The target was a DUF1828 domain-containing protein from Agrilactobacillus fermenti: MKTVTNRRNSLGRLQHEYQKVDPQMFAFDVDTAICTLRSHQTIYLSLSGRRASLTDAGYTLSSFEYSMFDETQKQLLTEVLNQTGVEMDPDYEFHKDTQLDEIDQELENMAIVIRMVKQIQYHNDH

The starting binder was an antibody Fv, with its heavy chain (HC) and light chain (LC) each numbered sequentially: VH: EVQLVQSGGGLVKPGGSLRLSCAASGIIISKKAFSWVRQAPGKGLEWVSVITVGGDTYYADSVKGRFTISRDNSKNTLYLQMNSLRAEDTAVYYCARLALPTINREKDNYWGQGTLVTVSS VL: DIQMTQSPSSLSASVGDRVTITCRASQSIGWYLNWYQQKPGKAPKLLIYAADKLQSGVPSRFSGSGSETEFTLTISSLHPDDFATYYCQQDKDSIRVTFGQGTKVEIK

Predicted structure:
């Protein structure tokens, strides 16, 4: 029996705006504003059958920027990762599995982590 | 084309030390996480160590405190310093760029050719 | 650490046979499972990632299935090139990855 790959063209109505960028990938432009600073981040959703995974594709945090975090800042990052369930891999890509009916909530979890990182980066740059 | 070229293996007595090298081309060592994986003769694969993009290092319990993973970004080379070697450390050692867990279309997965380390009296 | 147990440890099969190898995780790992093929004297080669995704250049006779704690690698029709040892590997813990003990597929 061969499985026919469903090419989902739409995720339906979501709170976050998105566009399809690949047969099994969607791009979300997520609001990551901190204080008065406007900020947006692209988060990608990859699909495989009924499974879905969100990723920032590693665009949030570079190795150089992380090297400038002090121990308190690293602890804050660790705490927000634990609270949201977002994972940071050894390349410093942020990612999390989701289900199709949880995409908006899990995008907000990703945004929480990204806002923390951007707050730290802003503080370290100023 | 990505290539990982290993060197530095050999025969060493218990308690001795050895440094393995893994020279990379076609991929930048400082921008990707890299790992060491070993395989004892006739046995399965065992993860040994990883260095993250940020330079943090992690080790299997069996080697912690004796082995040190490092890199020289100017030479684009990964190292494994092995101290206090034991007979059970006898294995082929691979440096590797392991696939990471996002659902992507194609994964980075590159392995060196393997270097035999023999720890024997 | 997350322990991975493969079954069987070895099997004998003929060209054209359907081969099934299983891998069990000591805790739920979602879909974070990879399959490797290794031939004698060679480094491992990635076949399957994310439980059921085929790596580029891997023949379609290889397939993966399963989730959470139980996973299967299937070779639908064994070719001479497929006699090798197969390993599963979890990357749910992407820092501390672990491998199964391996399954050797031998010619009958």
């Amino acid at each position: 029996m061969k499985t026919v790959t469903n090419r989902r063209n739409s995720l339906g109505r979501l709170q976050h705006e998105y566009q399809k960028v690949d047969p099994q990938m969607f791009a979300f432009d997520v609001d990551t504003a901190i204080c008065t600073l406007r900020s947006h981040q692209t988060i990608y959703l990859s699909l495989s059958g009924r499974r879905a995974s969100l990723t920032d594709a590693g665009y949030t945090l570079s190795s150089f920027e992380y090297s400038m975090f002090d121990e308190t800042q690293k602890q804050l990052l660790t705490e927000v990762l634990n609270q949201t369930g977002v994972e940071m891999d050894p390349d410093y890509e942020f990612h999390k599995d989701t289900q199709l009916d949880e995409i908006d909530q899990e995008l907000e979890n990703m945004a929480i982590v990204i806002r923390m990182v951007k707050q730290i980066q802003y503080h370290n740059d100023h | 084309e990505v290539q990982l070229v290993q060197s530095g293996g050999g025969l060493v007595k218990p308690g001795g030390s050895l440094r393995l090298s893994c020279a990379a081309s076609g991929i930048i060592i400082s921008k990707k996480a890299f790992s060491w994986v070993r395989q004892a003769p006739g046995k399965g694969l065992e993860w040994v160590s990883v260095i993250t993009v940020g330079g943090d290092t992690y080790y299997a319990d069996s080697v912690k405190g004796r082995f040190t993973i490092s890199r020289d970004n100017s030479k684009n080379t990964l190292y494994l310093q092995m101290n206090s070697l034991r007979a059970e450390d006898t294995a082929v050692y691979y440096c590797a760029r392991l696939a990471l867990p996002t659902i992507n279309r194609e994964k980075d997965n590159y392995w060196g050719q393997g270097t035999l380390v023999t720890v024997s009296s | 650490d997350i322990q991975m147990t493969q079954s069987p440890s070895s099997l004998s099969a003929s060209v054209g046979d359907r081969v099934t190898i299983t891998c069990r995780a000591s805790q739920s790992i979602g879909w974070y499972l990879n399959w490797y093929q290794q031939k004698p004297g060679k480094a491992p080669k990635l076949l399957i990632y994310a439980a059921d995704k085929l790596q580029s250049g891997v023949p379609s006779r290889f397939s993966g299935s399963g989730s959470e704690t139980e996973f299967t690698l299937t070779i639908s029709s064994l070719h001479p090139d497929d006699f090798a040892t197969y390993y599963c590997q979890q990357d749910k813990d992407s820092i501390r990855v672990t491998f199964g003990q391996g399954t050797k597929v031998e010619i009958k």

Every structure and outcome here came from a computer prediction, and none was measured.

## Step 1: HC D56F

Note that HC D56F was expected to weaken the complex greatly. The aspartate, in CDR-H2, had only grazed target Y66 and Y92. With phenylalanine there, the antibody could no longer be placed reliably on the target. Perhaps this spot preferred a polar, charged group despite its aromatic neighbors. The starting design remained the running best.

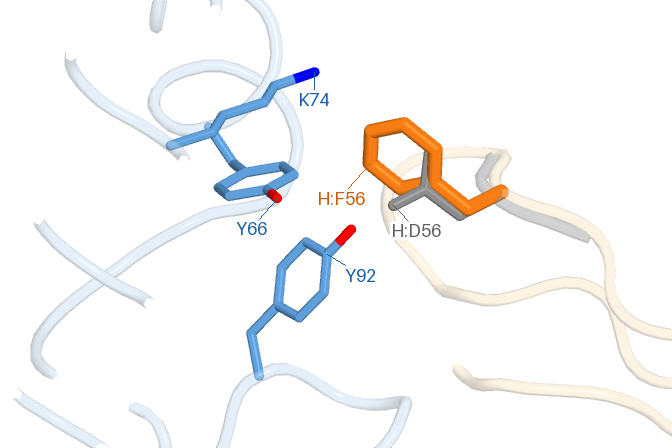
HC D56F is overlaid on the earlier pose, with the old side chain gray, the new one orange, and target Y66, K74 and Y92 blue. Dashes in these pictures mark polar contacts in a single prediction; some don't hold up in repeat predictions, and the text doesn't count them.

## Step 2: LC K92R

With LC K92R, predicted affinity improved over the running best. The lysine in CDR-L3 had hardly reached target E87, whereas arginine, with its broad guanidinium group, formed a salt bridge to it. That pairing may have helped here, although other contacts moved too: HC N104 met target Q24, S46 and the backbone of L47, while LC D52 lost its hydrogen bond to target S48. The swap was carried forward.

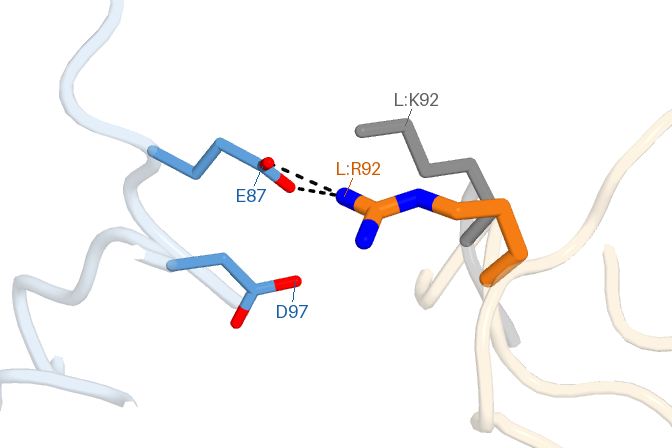
LC K92R is shown with target E87 and D97.

## Step 3: LC Y32R

Honestly, the LC Y32R mutant looked like an improvement in the prediction. The tyrosine in CDR-L1 had rested against target D97 and hydrogen-bonded to it. Arginine made a salt bridge instead, and a positive charge plausibly suited that carboxylate better than a neutral hydroxyl did. Among other shifts, HC T52 settled against target Y92, and HC L100 traded target D91 for H95. This swap was kept as well.

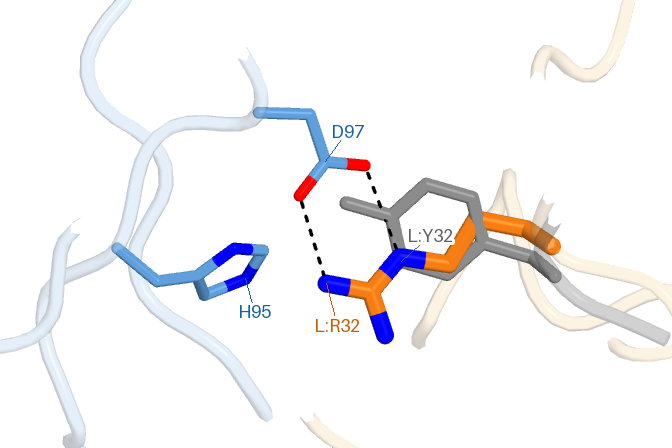
LC Y32R is shown with target H95 and D97.

## Step 4: HC T52S

Consider HC T52S. Relative to the running best, modelled affinity was neither clearly raised nor lowered. The threonine in CDR-H2 had touched target P90 and Y92 and hydrogen-bonded to the latter. Serine kept the hydrogen bond and the proline contact but gave up the packing against the tyrosine, suggesting that threonine's methyl group added little. The running best kept its threonine.

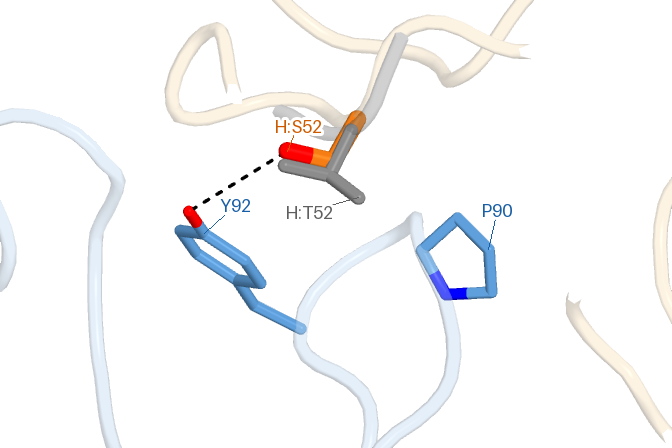
HC T52S appears beside target P90 and Y92.

## Step 5: LC A51R

LC A51R gave what was predicted to be a far poorer binder than the running best. The alanine in CDR-L2 had just brushed target R51. The new arginine found a hydrogen bond to target S48, but it also pressed against target R51, bringing positive charges together. Repulsion probably outweighed the new bond, and the swap was dropped.

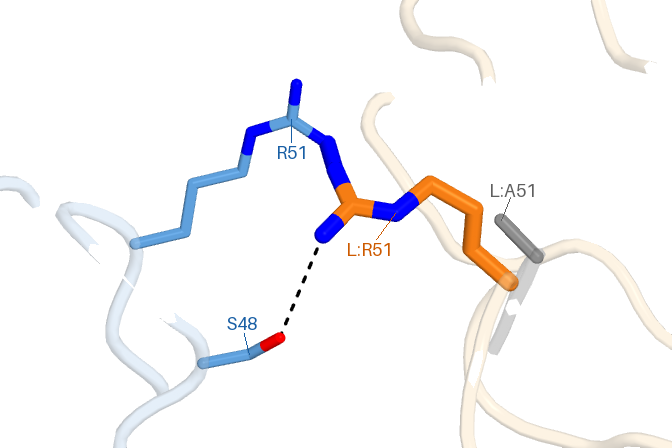
LC A51R appears beside target S48 and R51.

## Step 6: LC W31R

When LC W31R was introduced into the running best, computed binding was sharply weakened. The tryptophan in CDR-L1 had lain against target R51 and D97, and the variant gave no trustworthy arrangement of the complex. An indole ring offers a broad, electron-rich face that suits a neighboring arginine, so losing that face was a likely cause. The tryptophan stayed.

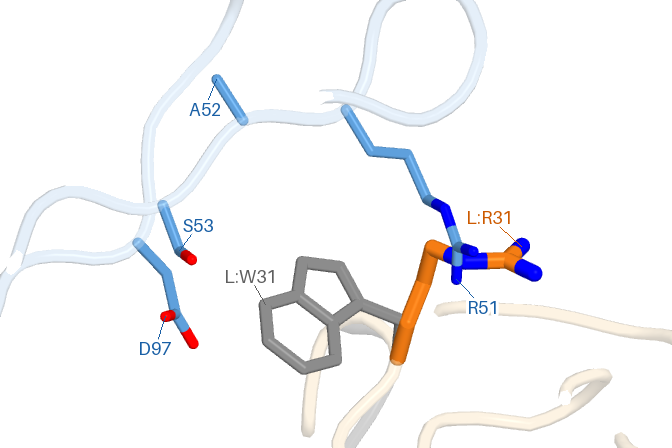
LC W31R is overlaid on the earlier pose, with target R51, A52, S53 and D97.

## Step 7: HC I29F + HC V53I + HC D56E

Note that HC I29F + HC V53I + HC D56E was expected to strengthen the complex. HC position 29, in CDR-H1, had no lasting contact with the target before or after. HC I53 did what valine had done, nestling against target S63, D91 and Y92 with a backbone-to-backbone hydrogen bond to target P90.

The clearest change was at HC E56. Longer than aspartate by a methylene, it lay against target Y92 and hydrogen-bonded to it, taking over both roles from HC T52. LC W31 also picked up target T98. The glutamate's reach was a plausible explanation, but the swaps arrived together and none could be credited alone. All three were carried forward.

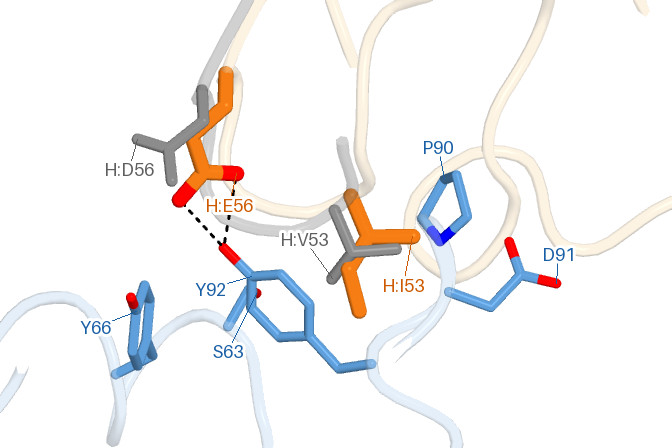
HC V53I + HC D56E is shown with target S63, Y66, P90, D91 and Y92.

## Step 8: HC E56M

With HC E56M, predicted affinity fell far below the running best. Methionine has ample reach but no carboxylate, and it only skimmed target Y66 and Y92, losing glutamate's hydrogen bond and close fit to the latter. HC T52 resumed its hold on target Y92, evidently without making up the difference, and LC W31 lost target T98. Length alone seemed insufficient here, and glutamate was retained.

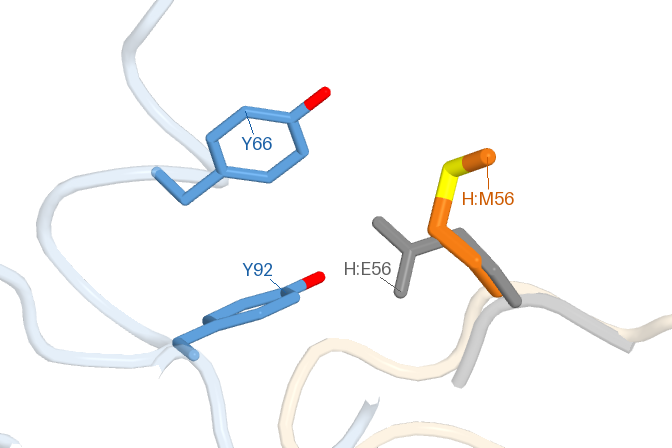
HC E56M is shown with target Y66 and Y92.

## Step 9: HC I53F

Frankly, the HC I53F mutant looked like a large setback in the prediction. Phenylalanine preserved isoleucine's contacts with target S63, P90, D91 and Y92, and even added target S62. However, HC E56 surrendered target Y92 to HC T52, and LC W31 slipped off target T98. The rigid ring may have disturbed the seating of the loop, though the contacts did not fully explain so large a loss. Isoleucine stayed.

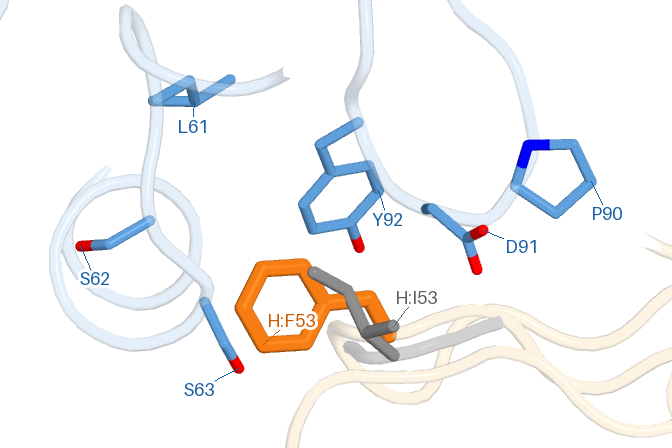
HC I53F appears among target L61, S62, S63, P90, D91 and Y92.

## Step 10: LC R92K

Consider LC R92K, which restored the original lysine. Computed affinity was about level with the running best. The salt bridge to target E87 faded to a glancing contact and LC W31 lost target T98, while HC R105 gained a salt bridge to target D22. The new pairing may have compensated, or arginine's earlier advantage may have depended on the surrounding sequence. The running best kept the arginine.

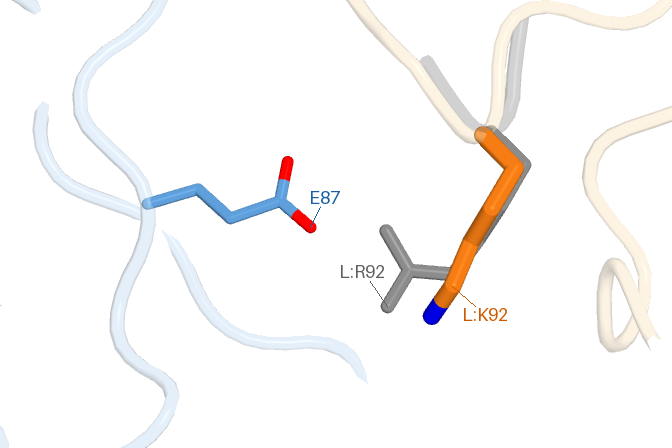
LC R92K appears beside target E87.

## Step 11: HC E56L + HC L100N + LC S94V

HC E56L + HC L100N + LC S94V gave what was expected to be a much poorer binder. Beforehand, HC E56 had held target Y92, HC L100 in CDR-H3 had leaned on target H95, and LC S94 in CDR-L3 had grazed target D89 and P90. Afterward, the complex was too uncertain to read. Losing the glutamate could have been enough, given step 8, but the other swaps could not be judged separately. None was kept.

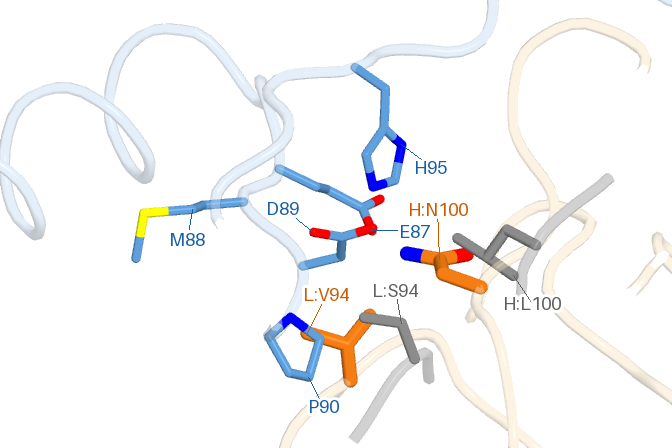
LC S94V + HC L100N is shown with target E87, M88, D89, P90 and H95.

## Step 12: HC I53K + HC A99G + HC I103F

When HC I53K + HC A99G + HC I103F was introduced, predicted binding was left essentially unchanged. The flexible lysine kept isoleucine's contacts, touched target S62, and hydrogen-bonded to the backbones of target L61 and D91. In CDR-H3, HC position 99 still made no stable contact, while HC F103 exchanged isoleucine's contact with target A57 for a spread across target S46, L47, S48, R51, A52 and S53.

Meanwhile, HC E56 moved from target Y92 to Y66, HC T52 took its place, and LC W31 lost target T98. Gains and losses may have cancelled, so a wider footprint brought no clear benefit. The swaps were set aside.

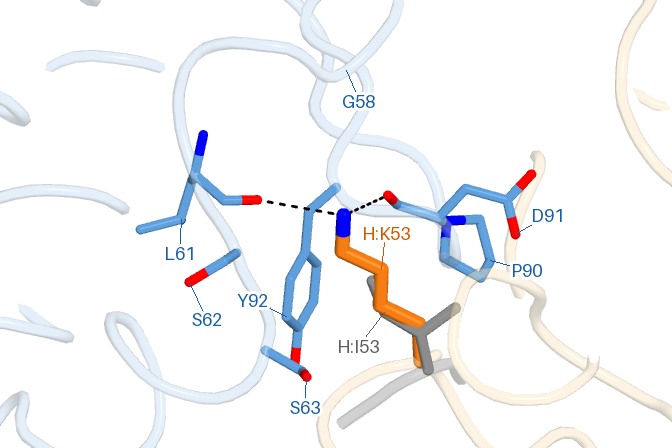
HC I53K appears among target G58, L61, S62, S63, P90, D91 and Y92.

## Step 13: HC N104M

Note that HC N104M was expected to leave the complex about as stable as before. The asparagine in CDR-H3 had only skimmed target M25, and methionine found no consistent partner. LC W31 lost target T98 without evident cost, which suggested that both this contact and HC position 104 were peripheral. The asparagine remained.

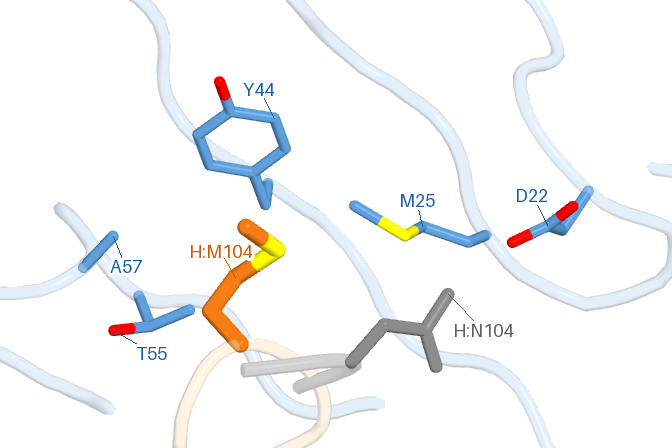
HC N104M is shown with target D22, M25, Y44, T55 and A57.

## Step 14: HC G54V + HC T102H + LC W31E

With HC G54V + HC T102H + LC W31E, modelled affinity was greatly diminished. The backbone of HC G54 had hydrogen-bonded to target Y92, HC T102 had hydrogen-bonded to target E93, and LC W31 had covered target R51, D97 and T98. No dependable placement emerged for the variant. Removing tryptophan echoed step 6, but valine could also have strained CDR-H2, or histidine crowded CDR-H3. All three were discarded.

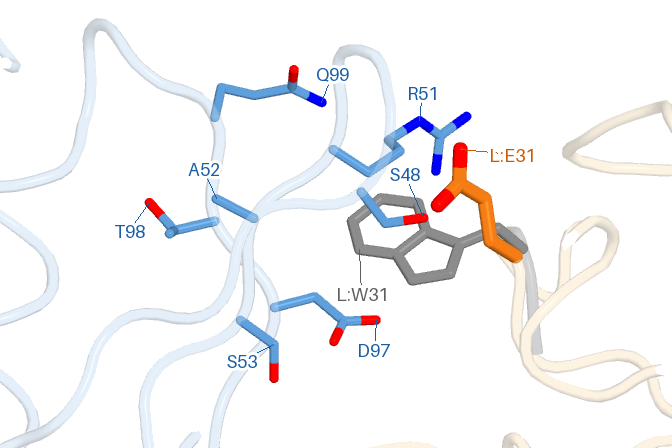
LC W31E appears among target S48, R51, A52, S53, D97, T98 and Q99.

## Step 15: LC W31Q

Honestly, the LC W31Q mutant looked like a long way backward in the prediction. Without the ring spanning target R51, D97 and T98, the antibody's position again became uncertain. Glutamine is neutral, so charge repulsion could not account for all the losses at this site. Their common feature was the missing aromatic surface, which probably anchored the light chain. Tryptophan was retained.

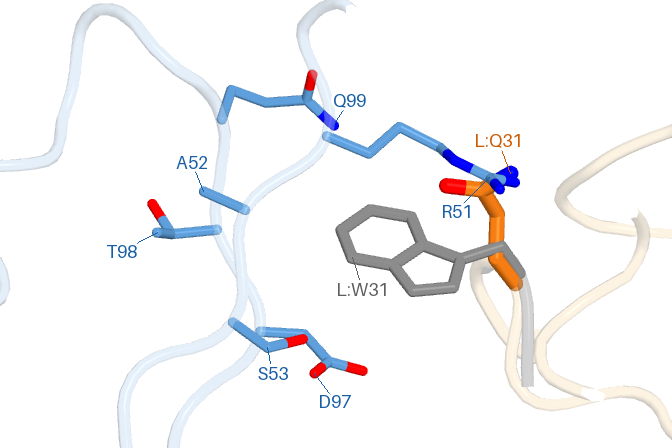
LC W31Q is overlaid on the earlier pose, with target R51, A52, S53, D97, T98 and Q99.

## Step 16: HC E56Y

Consider HC E56Y. Relative to the running best, predicted affinity was lowered. Tyrosine gave up glutamate's hold on target Y92, instead resting against target Y66 and hydrogen-bonding to target K74. Once more, HC T52 returned to target Y92 and LC W31 lost target T98. The tyrosine's new contacts may explain why it cost less than methionine had, but glutamate stayed.

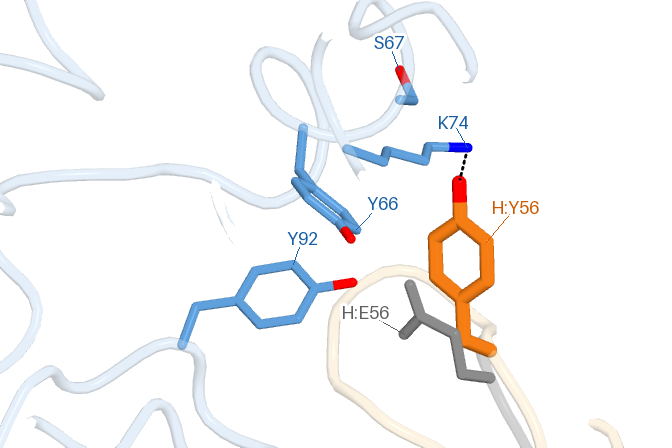
HC E56Y is shown with target Y66, S67, K74 and Y92.

## Step 17: HC R105M

HC R105M gave a binder predicted to be on par with the running best. The arginine in CDR-H3 had formed a salt bridge with target E93, whereas methionine made no persistent contact. That bridge seemed dispensable, perhaps because HC T102 still hydrogen-bonded to the same glutamate. The swap was not adopted.

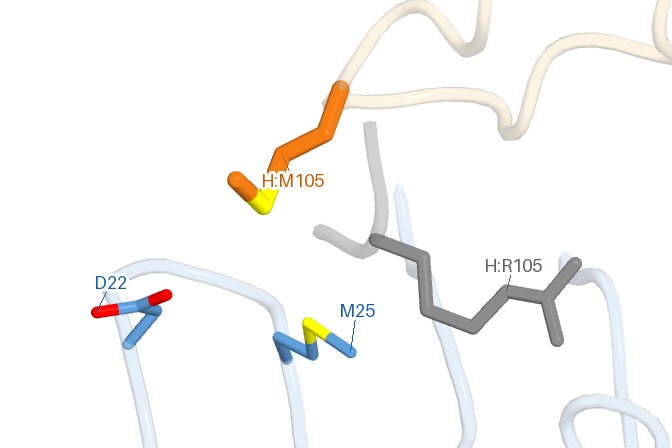
HC R105M is shown with target D22 and M25, with the old binder overlaid on the new pose.

## The final design

The overall best emerged from step 7 and carried HC I29F + HC V53I + HC D56E + LC Y32R + LC K92R. It was predicted to bind far better than the starting design, with a confidently modelled interface.

Its sequence was: VH: EVQLVQSGGGLVKPGGSLRLSCAASGIIFSKKAFSWVRQAPGKGLEWVSVITIGGETYYADSVKGRFTISRDNSKNTLYLQMNSLRAEDTAVYYCARLALPTINREKDNYWGQGTLVTVSS VL: DIQMTQSPSSLSASVGDRVTITCRASQSIGWRLNWYQQKPGKAPKLLIYAADKLQSGVPSRFSGSGSETEFTLTISSLHPDDFATYYCQQDRDSIRVTFGQGTKVEIK

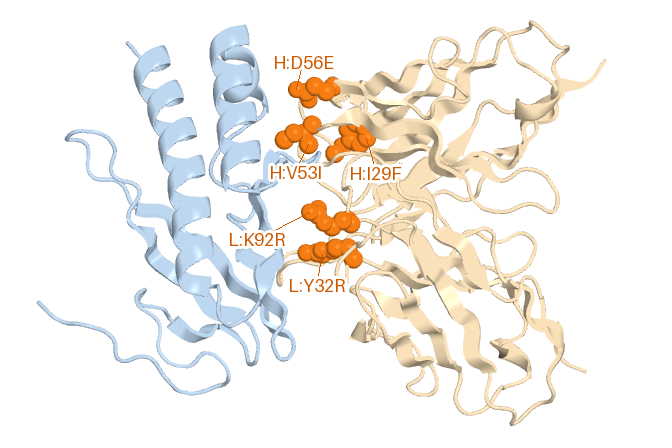
The whole final complex is shown with the target pale blue, the binder pale orange, and side chains that differ from the start as orange spheres.

So what did this target want? On the light chain, the predictions favored tryptophan at LC 31 against target R51 and D97, and arginine at LC 32 to pair with that aspartate. Arginine at LC 92, facing target E87, helped early, though lysine did about as well later.

On the heavy chain, they favored glutamate at HC 56 to reach target Y92, and a non-aromatic side chain such as isoleucine at HC 53 beside target P90 and D91. HC A33, G54 and R97 also held that stretch of the target, but none was tested alone. Serine at HC 52 and methionine at HC 104 or 105 were tolerated without gain.

The predictions argued against putting arginine at LC 51 beside target R51, placing phenylalanine at HC 53, replacing the acid at HC 56 with a hydrophobic or aromatic side chain, and trading LC W31 for a polar or charged residue.